The target is the fibrinogen C-terminal domain of ryncolin-2, from Cerberus rynchops.

Target sequence: DCPPTDVEVRNCQDLLEHGEILNGWYTIYPTKENPMVVFCDMETDGGGWLVFQRRQDGSVDFYLDWESYKKGFGKQESEFWLGNDKIHLLTSSGTQQLRIDLEDFEGSRTFAKYSSFSIGDENEKYRLIVGSYLDGSMNDSFRIHNGHSFSTKDRDNDTNKGNCAMMYKGAWWYFHCHHANLNGLYYKGKHANYADGINWRSGKGYYYSYKYADMKIRPQQ

Starting 65-residue minibinder: MSEEEEKLPLEIMREDAEDRVKYAKKNGKSLDEVAKEAYNQYKEFIDSDELKIQLKLVVEIFKKN

The two are predicted to dock like this:
């Protein structure tokens, strides 16, 4: 039980291995001199998950511009997006697994896990690279987004003639346009407008918005 | 080219129309209702040629079943 002589705390997994077992906000050092404050989920699926997106109550507006998604936004106590520059930094060194958890308004919970996840830098328009679907209690609706650029209402990088972010009220790695829209509008379950909620097509479809959603990464072993 | 090469725009428009029609029939909506919903959602965001194609697909799929 000797303490490590020189512990690097680069991510939530390192914190877990150092004995931090409570969910919460922690300071990590993904690079030696640049601290980052992140939420660590120390309980789900063995813990050590760094949460970069969370939806739970609709308290934060996610229909925001490119600069907001670049820098991050939201509230530590409720909903947030960590920021695309930070997500790029965290996913550009070492392979990161991705886990997505969803909960509907009836309390049913589902998840999806992917073997790897990274996004490019801003010059690459935060392009999504996602690996194989590993495991989950819902069918995959995320891998089809692989290779696509990030778009916001004011920065249309999708492959559609129209602006997918404006059509579906979110910000995402849109193509023509999405099968998952986890940064969409916070409806309380069923909604009348097509595909502009917190949707997972292969889950509850395009007319149902989830109560809870999060996206999180952990180093692959 | 990659095996995830982008679906043709028409294939995606058809997929969207199929999803709309499936929901509409499940909920007892008329063809006119589902067509108006698609029109209203897209009219400000896609050009008139694409909108015409989308609406034609909705009509075609609704009538087919």
């Amino acid at each position: 039980d000797c303490p490590p002589t020189d512990v690097e705390v680069r991510n939530c997994q390192d914190l877990l291995e150092h004995g931090e077992i409570l969910n919460g906000w922690y300071t990590i050092y993904p690079t030696k001199e640049n601290p980052m404050v992140v939420f660590c989920d120390m309980e789900t699926d063995g813990g050590g998950w760094l949460v970069f997106q969370r939806r739970q109550d609709g308290s934060v507006d996610f229909y925001l511009d490119w600069e907001s998604y670049k820098k991050g936004f939201g509230k530590q106590e409720s909903e947030f997006w960590l920021g695309n520059d930070k997500i790029h930094l965290l996913t550009s060194s070492g392979t990161q697994q991705l886990r997505i958890d969803l909960e509907d308004f009836e309390g049913s919970r589902t998840f999806a896990k992917y073997s790897s996840f990274s996004i490019g830098d801003e010059n690459e328009k935060y392009r999504l690279i996602v690996g194989s679907y590993l495991d989950g209690s819902m069918n995959d609706s995320f891998r089809i987004h692989n290779g696509h650029s990030f778009s916001t209402k004011d920065r249309d990088n999708d492959t559609n003639k129209g602006n997918c972010a404006m059509m579906y009220k979110g910000a995402w790695w849109y193509f023509h346009c999405h099968h998952a829209n986890l940064n969409g509008l916070y409806y309380k379950g069923k909604h009348a407008n097509y595909a502009d909620g917190i949707n997972w097509r292969s889950g509850k479809g395009y007319y149902y918005s989830y109560k809870y959603a999060d996206m999180k990464i952990r180093p692959q072993q | 080219m990659s095996e995830e090469e982008e679906k043709l725009p028409l294939e995606i428009m058809r997929e969207d129309a199929e999803d709309r029609v499936k929901y509409a029939k499940k909920n007892g909506k008329s063809l006119d209702e589902v067509a108006k919903e698609a029109y209203n959602q897209y009219k400000e965001f896609i050009d008139s040629d694409e909108l015409k194609i989308q609406l034609k697909l909705v009509v075609e799929i609704f009538k087919k079943n």

Every structure and every verdict on binding here comes from computation, not from experiment.

## Round 1: I12F, K43Y, E50Y

Together, I12F, K43Y and E50Y are predicted to be neutral, and the starting design remains the incumbent. That design has no reliable placement on the target, whereas the variant does show contacts. Its Phe12, in helix 1, lies against target Ile144, Phe175 and His176, and its Tyr50, in helix 3, meets target Lys161. Binder Tyr43, in helix 2, finds no lasting partner. Why these contacts bring no gain is unclear.

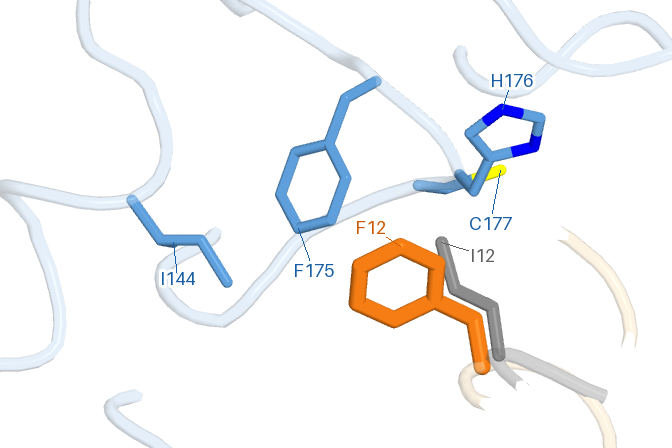
I12F beside target Ile144, Phe175, His176 and Cys177, with the old side chain gray, the new one orange and target residues blue. The close-ups each come from a single predicted structure, whose polar contacts are dashed; the text goes by what most predictions agree on, which may be fewer bonds.

## Round 2: E18K, Y23R, L57K

The variant carrying E18K, Y23R and L57K ranks worse and is dropped. The substitutions add positive charge to helices 1 and 3 while removing an aromatic ring and a leucine. Neither design docks convincingly, so contacts cannot explain the decline.

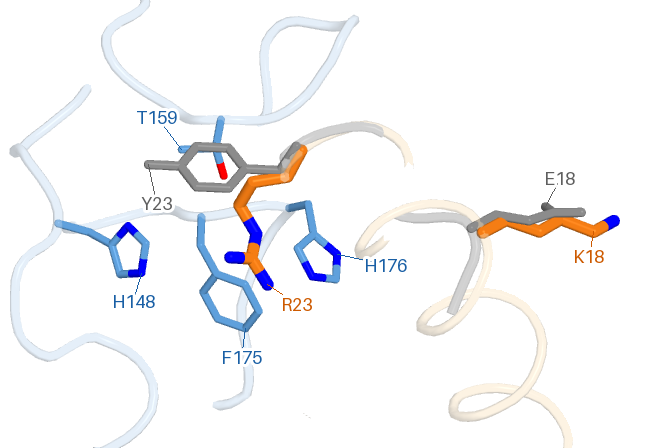
Y23R and E18K with target His148, Thr159, Phe175 and His176, the old binder superimposed on the new pose.

## Round 3: E4K, A35L, E37Q, Q41K

Combining E4K in helix 1 with A35L, E37Q and Q41K in helix 2 is expected to hurt, and the incumbent stands. Again the binder becomes more positive and its placement stays uncertain. The charge shift may be unfavorable, but no single substitution can be blamed.

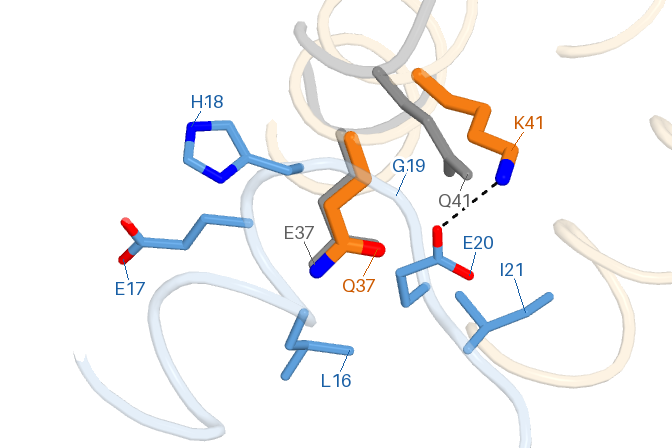
Q41K and E37Q with target residues Leu16 through Ile21, the old binder overlaid on the new pose.

## Round 4: L8E, P9A, I12F, D19E

The helix 1 substitutions L8E, P9A, I12F and D19E are predicted to boost binding greatly, and this variant becomes the incumbent. The binder now adopts a defined pose. Its Phe12 rests on target Ile144, Phe175 and His176, a patch whose rings and aliphatic surface suit a phenyl group. Binder Glu19 forms a salt bridge with target Arg201 and lies against target Tyr194 and Tyr206. Binder Ala9 touches target His176, while Glu8 makes no persistent contact.

Glutamate reaches one methylene farther than aspartate, which may permit the salt bridge, and removing proline may steady the helix. The credit cannot be divided, although round 1 suggests that Phe12 is not sufficient.

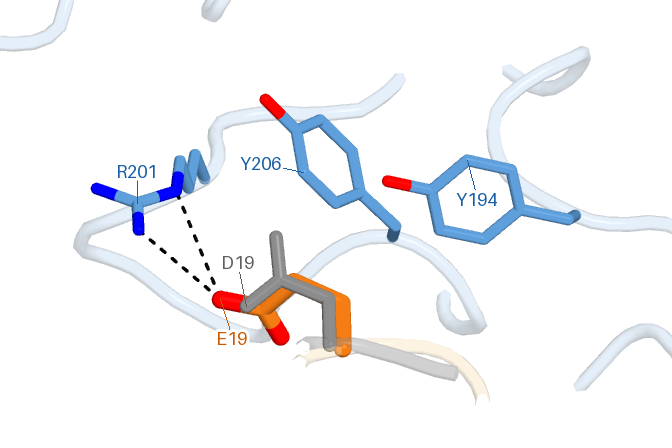
D19E among target Tyr194, Arg201 and Tyr206.

## Round 5: F45Y

On its own, F45Y ranks slightly better and is carried forward. In the binder loop after helix 2, Phe45 sits against target Met166 and Met167, whose flexible sulfur-bearing side chains accommodate rings well. Tyrosine preserves that packing and adds a hydrogen bond to target Lys169 and a main-chain hydrogen bond with target Asn163. These polar additions plausibly account for the small gain.

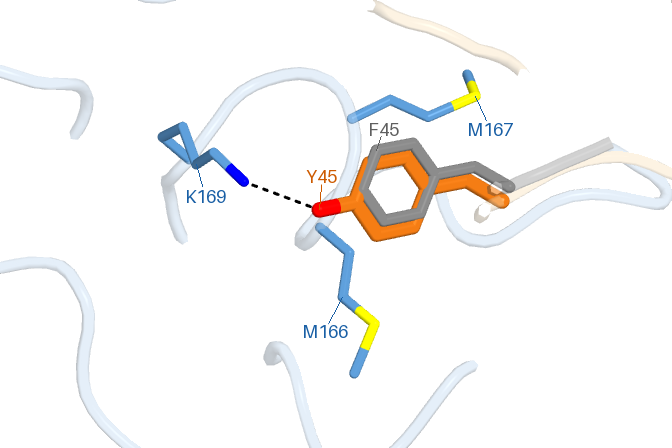
F45Y with target Met166, Met167 and Lys169.

## Round 6: A35L

A35L is predicted to be neutral and is not retained. Neither alanine nor leucine at this helix 2 position engages the target, so the added bulk offers the interface nothing directly. The main-chain bond from binder Tyr45 to target Asn163 disappears without evident cost.

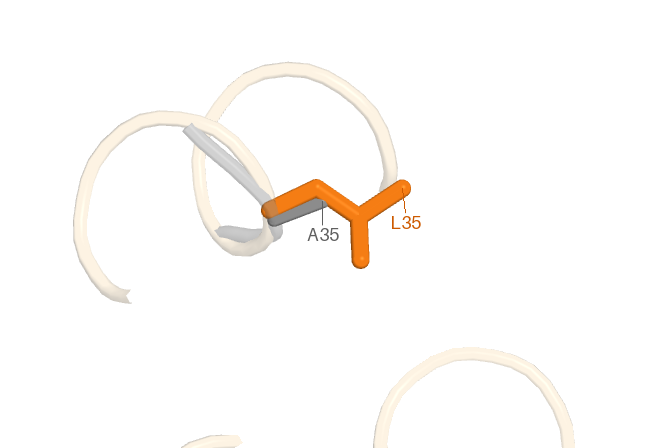
A35L, with no target residue near enough to draw.

## Round 7: V34A, I46M, E50Y

With V34A, I46M and E50Y, the design ranks about level with the incumbent, which stays. Binder position 34 is off the interface either way. In the loop, Ile46 contacts target Gly162 and Met167, whereas methionine keeps only Met167. Binder Tyr50 leans on target Lys161, as the glutamate does. Elsewhere, binder Asp47 gains packing and a backbone hydrogen bond with that lysine, and Ala9 settles against target His176. Small gains and losses may cancel.

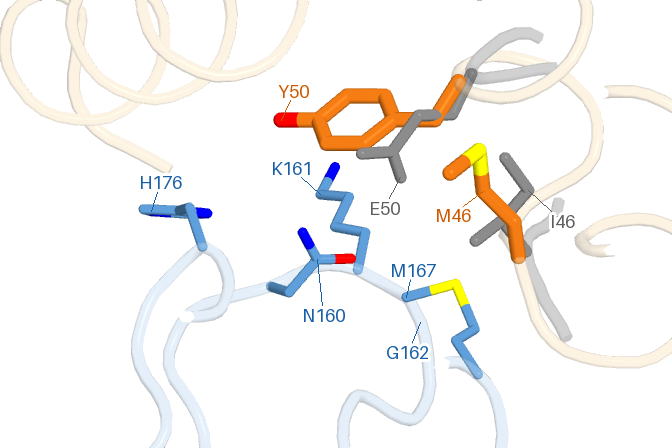
I46M and E50Y near target Asn160, Lys161, Gly162, Met167 and His176.

## Round 8: A9V, Y23I, Y42I, Y45F

The set A9V, Y23I, Y42I and Y45F is predicted to diminish binding sharply and is discarded. No dependable pose survives. In the incumbent, Tyr23 lies on target Tyr207, while Tyr42 packs against target Met167 and Tyr168 and hydrogen-bonds to the latter. Isoleucine supplies neither a flat ring nor a hydroxyl. Because Y45F only reverses a slight gain and Ala9 merely grazes target His176, the isoleucines are the likelier culprits, though neither is tested alone.

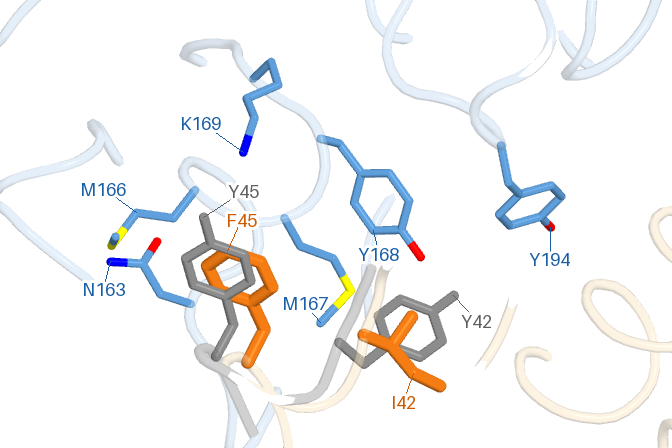
Y45F and Y42I with target Asn163, Met166, Met167, Tyr168, Lys169 and Tyr194.

## Round 9: E44L

The loop substitution E44L is expected to hurt slightly, so Glu44 stays. Neither side chain holds a contact with the target, but binder Phe12 loses touch with target Ile144. A subtle shift in pose could be responsible; the local contacts offer no explanation.

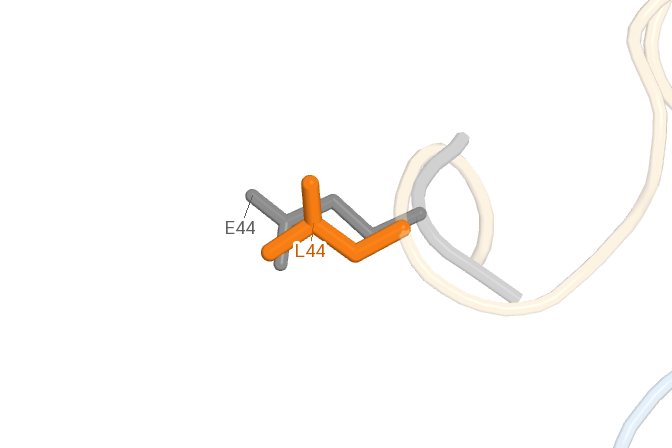
E44L, with no target residue in drawing range.

## Round 10: E11K, A35L, E50Y

A variant bearing E11K, A35L and E50Y is predicted to bind more tightly and takes over as the incumbent. Binder positions 11 and 35 have no regular target partner before or after. Tyr50 replaces glutamate against target Lys161, and an aromatic face can suit both the methylene chain and the charge of lysine.

Yet E50Y also appears in the neutral rounds 1 and 7, and A35L alone is neutral. The benefit may come from E11K or from the combination, and the contacts do not settle which.

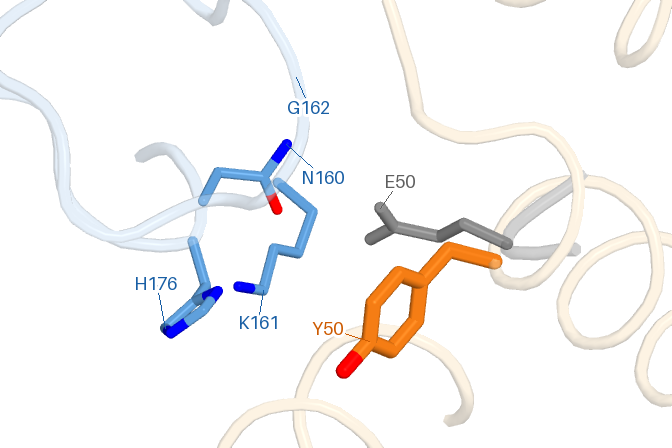
E50Y beside target Asn160, Lys161, Gly162 and His176.

## Round 11: A9L

A9L leaves the ranking essentially unchanged, and alanine is kept. Where binder Ala9 only brushes target His176, the longer leucine reaches target Asn160, Lys161 and His176. Meanwhile binder Glu15 loses its hydrogen bond to target His179, and Ile46 parts from target Met167. There is room for a larger side chain here, but filling it may simply trade some contacts for others.

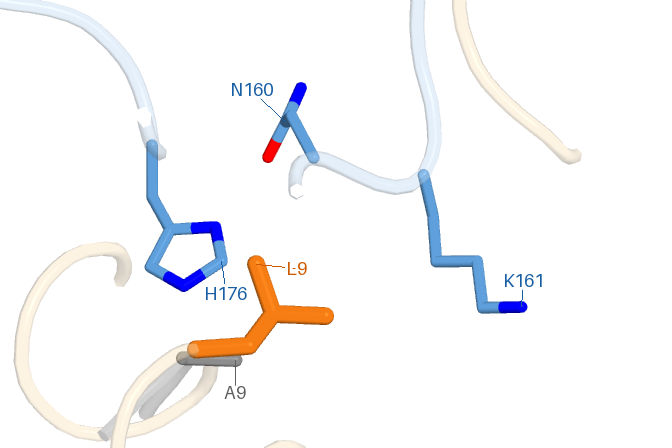
A9L with target Asn160, Lys161 and His176.

## Round 12: I46M

Tested alone, I46M is expected neither to help nor to hurt, and is not adopted. As in round 7, methionine retains target Met167 but gives up Gly162, while binder Asp47 gains packing against target Lys161. This loop position appears to accept either a branched or a linear hydrophobic side chain.

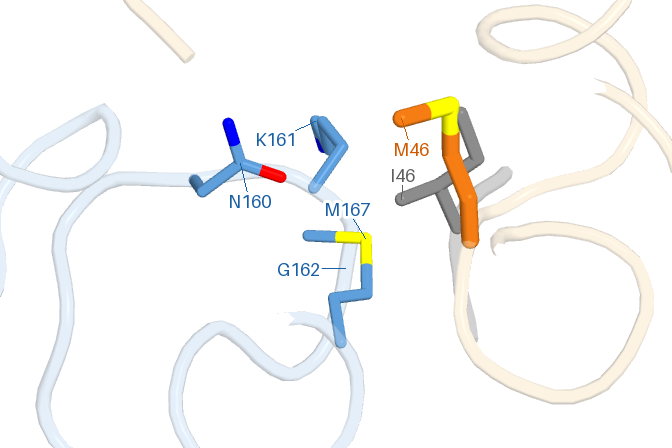
I46M near target Asn160, Lys161, Gly162 and Met167.

## Round 13: A9H, Q41W, Y45W, D47E

Introducing A9H, Q41W, Y45W and D47E is predicted to be strongly deleterious, and the incumbent holds. The variant can no longer be placed with confidence. Before the change, binder Gln41 hydrogen-bonds to the backbone of target Met167 and Tyr194, while binder Tyr45 and Asp47 pair their backbones with target Asn163 and Lys161, respectively. Such bonds require a close approach, which bulky tryptophans could prevent. Histidine at the lightly engaged position 9, or the longer acid at 47, may also contribute.

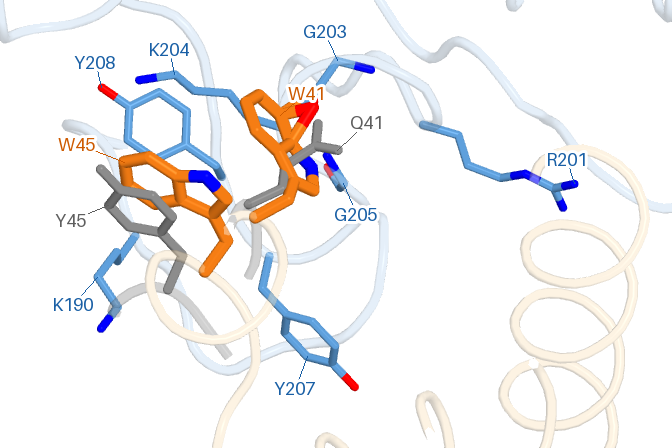
Y45W and Q41W with target residues including Lys190, Arg201, Lys204, Tyr207 and Tyr208, the old binder superimposed on the new pose.

## Round 14: E44L, Q54M, K56E

The combination of E44L, Q54M and K56E ranks about the same and is set aside. These loop and helix 3 positions lack stable target contacts in either form, consistent with the flat result. The hydrogen bond between binder Glu15 and target His179 is again lost without apparent penalty.

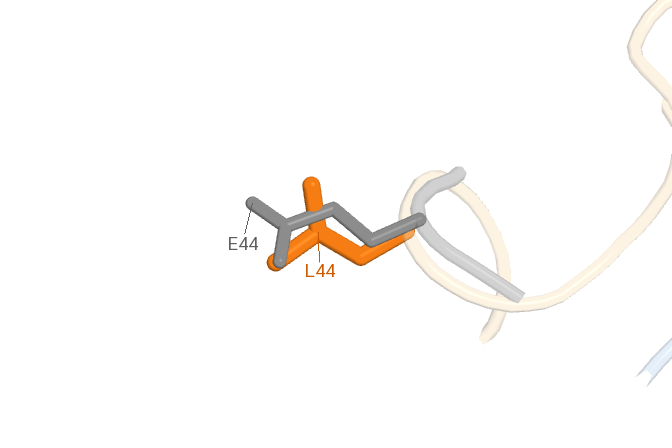
E44L, with no target residue close enough to show.

## Round 15: F12Y, I46M, Y50D, I61V

With F12Y, I46M, Y50D and I61V, the binder is predicted to bind more weakly, so none is kept. Its Tyr12 holds target Phe175 and His176 but loses Ile144, and Met46 only skims target Met167. Binder position 61 remains off the interface. Binder Asp50 gains a salt bridge with target Lys161, and Asp16 a hydrogen bond to target Tyr168, but these do not rescue the design. Poorer nonpolar packing may outweigh the new polar bonds, which must compete with water.

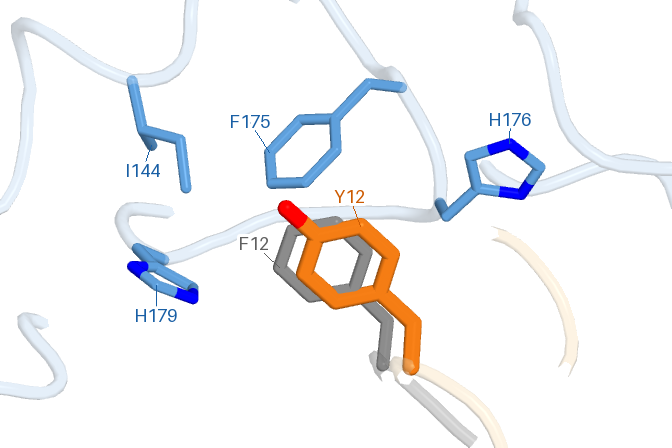
F12Y against target Ile144, Phe175, His176 and His179.

## Round 16: F12Y, E18R, N40D, K63E

F12Y, now joined by E18R, N40D and K63E, ranks worse, leaving the incumbent in place. This time Tyr12 keeps all the partners of phenylalanine, and the other substituted positions make no sustained contact. Binder Glu19, however, loses its salt bridge to target Arg201, perhaps disturbed by the neighboring Arg18. Binder Met1 and Glu15 also lose contacts, while Tyr23 gains target Ala192 and Asp47 packs against target Lys161. A hydroxyl may be unwelcome at position 12, which would fit both F12Y variants, but neither isolates it.

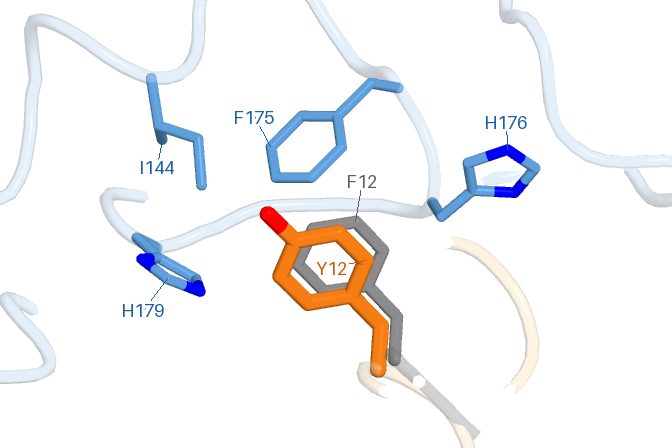
F12Y in this variant, with target Ile144, Phe175, His176 and His179.

## Round 17: N40D

By itself, N40D is predicted to be neutral, and Asn40 is retained. Neither the amide nor the acid at this helix 2 position engages the target, so it is unlikely to explain round 16 alone. Binder Glu15 releases target His179, and Ile46 releases target Met167, with little effect.

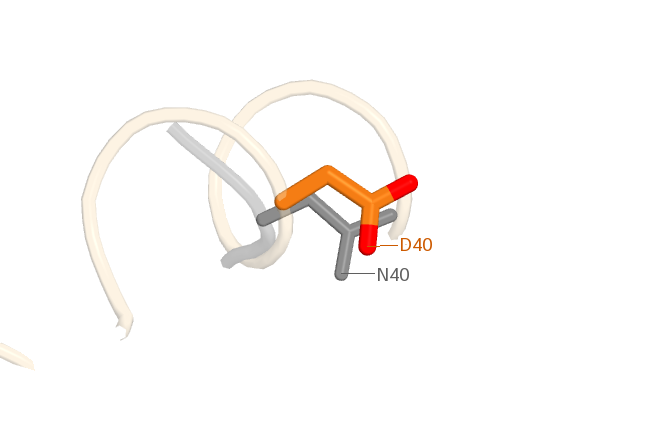
N40D, with no target residue near enough to appear.

## Round 18: D16F, Y23L, Y45L

Taken together, D16F, Y23L and Y45L are expected to hurt severely and are rejected. The binder loses its defined pose. In the incumbent, Asp16 both touches and hydrogen-bonds to target Tyr194, Tyr23 meets target Tyr207, and Tyr45 covers target Met166 and Met167. Phenylalanine cannot reproduce the bonding of a carboxylate, and leucine lacks an aromatic face. Hydrophobicity alone seems a poor replacement, although the individual effects are unresolved.

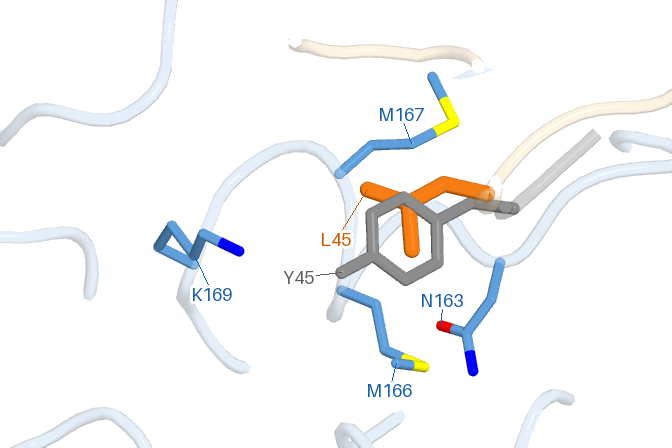
Y45L with target Asn163, Met166, Met167 and Lys169.

## What the predictions favor

The best design is the incumbent from round 10, carrying L8E, P9A, E11K, I12F, D19E, A35L, F45Y and E50Y. It ranks far better than the start, and its interface is modelled with moderate confidence.

Final sequence: MSEEEEKEALKFMREDAEERVKYAKKNGKSLDEVLKEAYNQYKEYIDSDYLKIQLKLVVEIFKKN

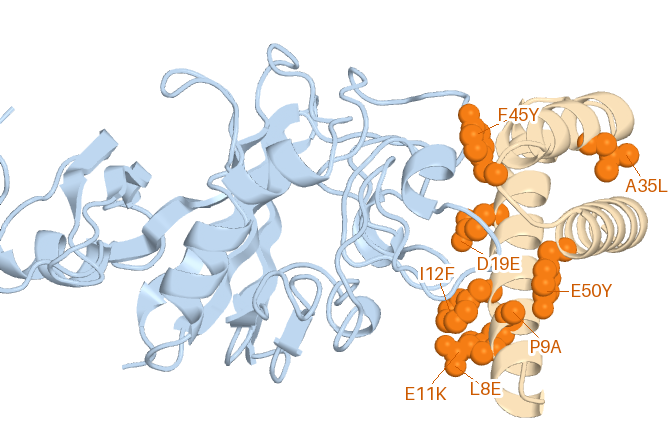
The final complex, with the target pale blue, the binder pale orange and side chains that differ from the start as orange spheres.

Along binder helix 1, the predictions favor phenylalanine at 12 for target Ile144, Phe175 and His176, and glutamates at 15 and 19 for target Arg201. Binder Asp16 and Arg20 meet target Tyr194, and Tyr23 meets target Tyr207. Position 9 accepts alanine or leucine.

Around target Met166, Met167 and Tyr168, they favor a glutamine at binder position 41 that bonds to the target backbone, tyrosines at 42 and 45, and isoleucine or methionine at 46. Binder Tyr45 and Asp47 fasten the loop through main-chain hydrogen bonds, although the bond from Tyr45 to target Lys169 does not persist in the final model. Binder Met1 and Tyr50 rest on target Lys161.

The predictions disfavor combinations that swap interface tyrosines for aliphatic residues or put tryptophans at 41 and 45, and, less severely, those containing tyrosine at 12. These cautions all rest on grouped substitutions. Changes away from the interface usually do little, and extra contacts do not guarantee a gain. The favored binder keeps its aromatic packing, its acids beside target Arg201 and its close-fitting loop.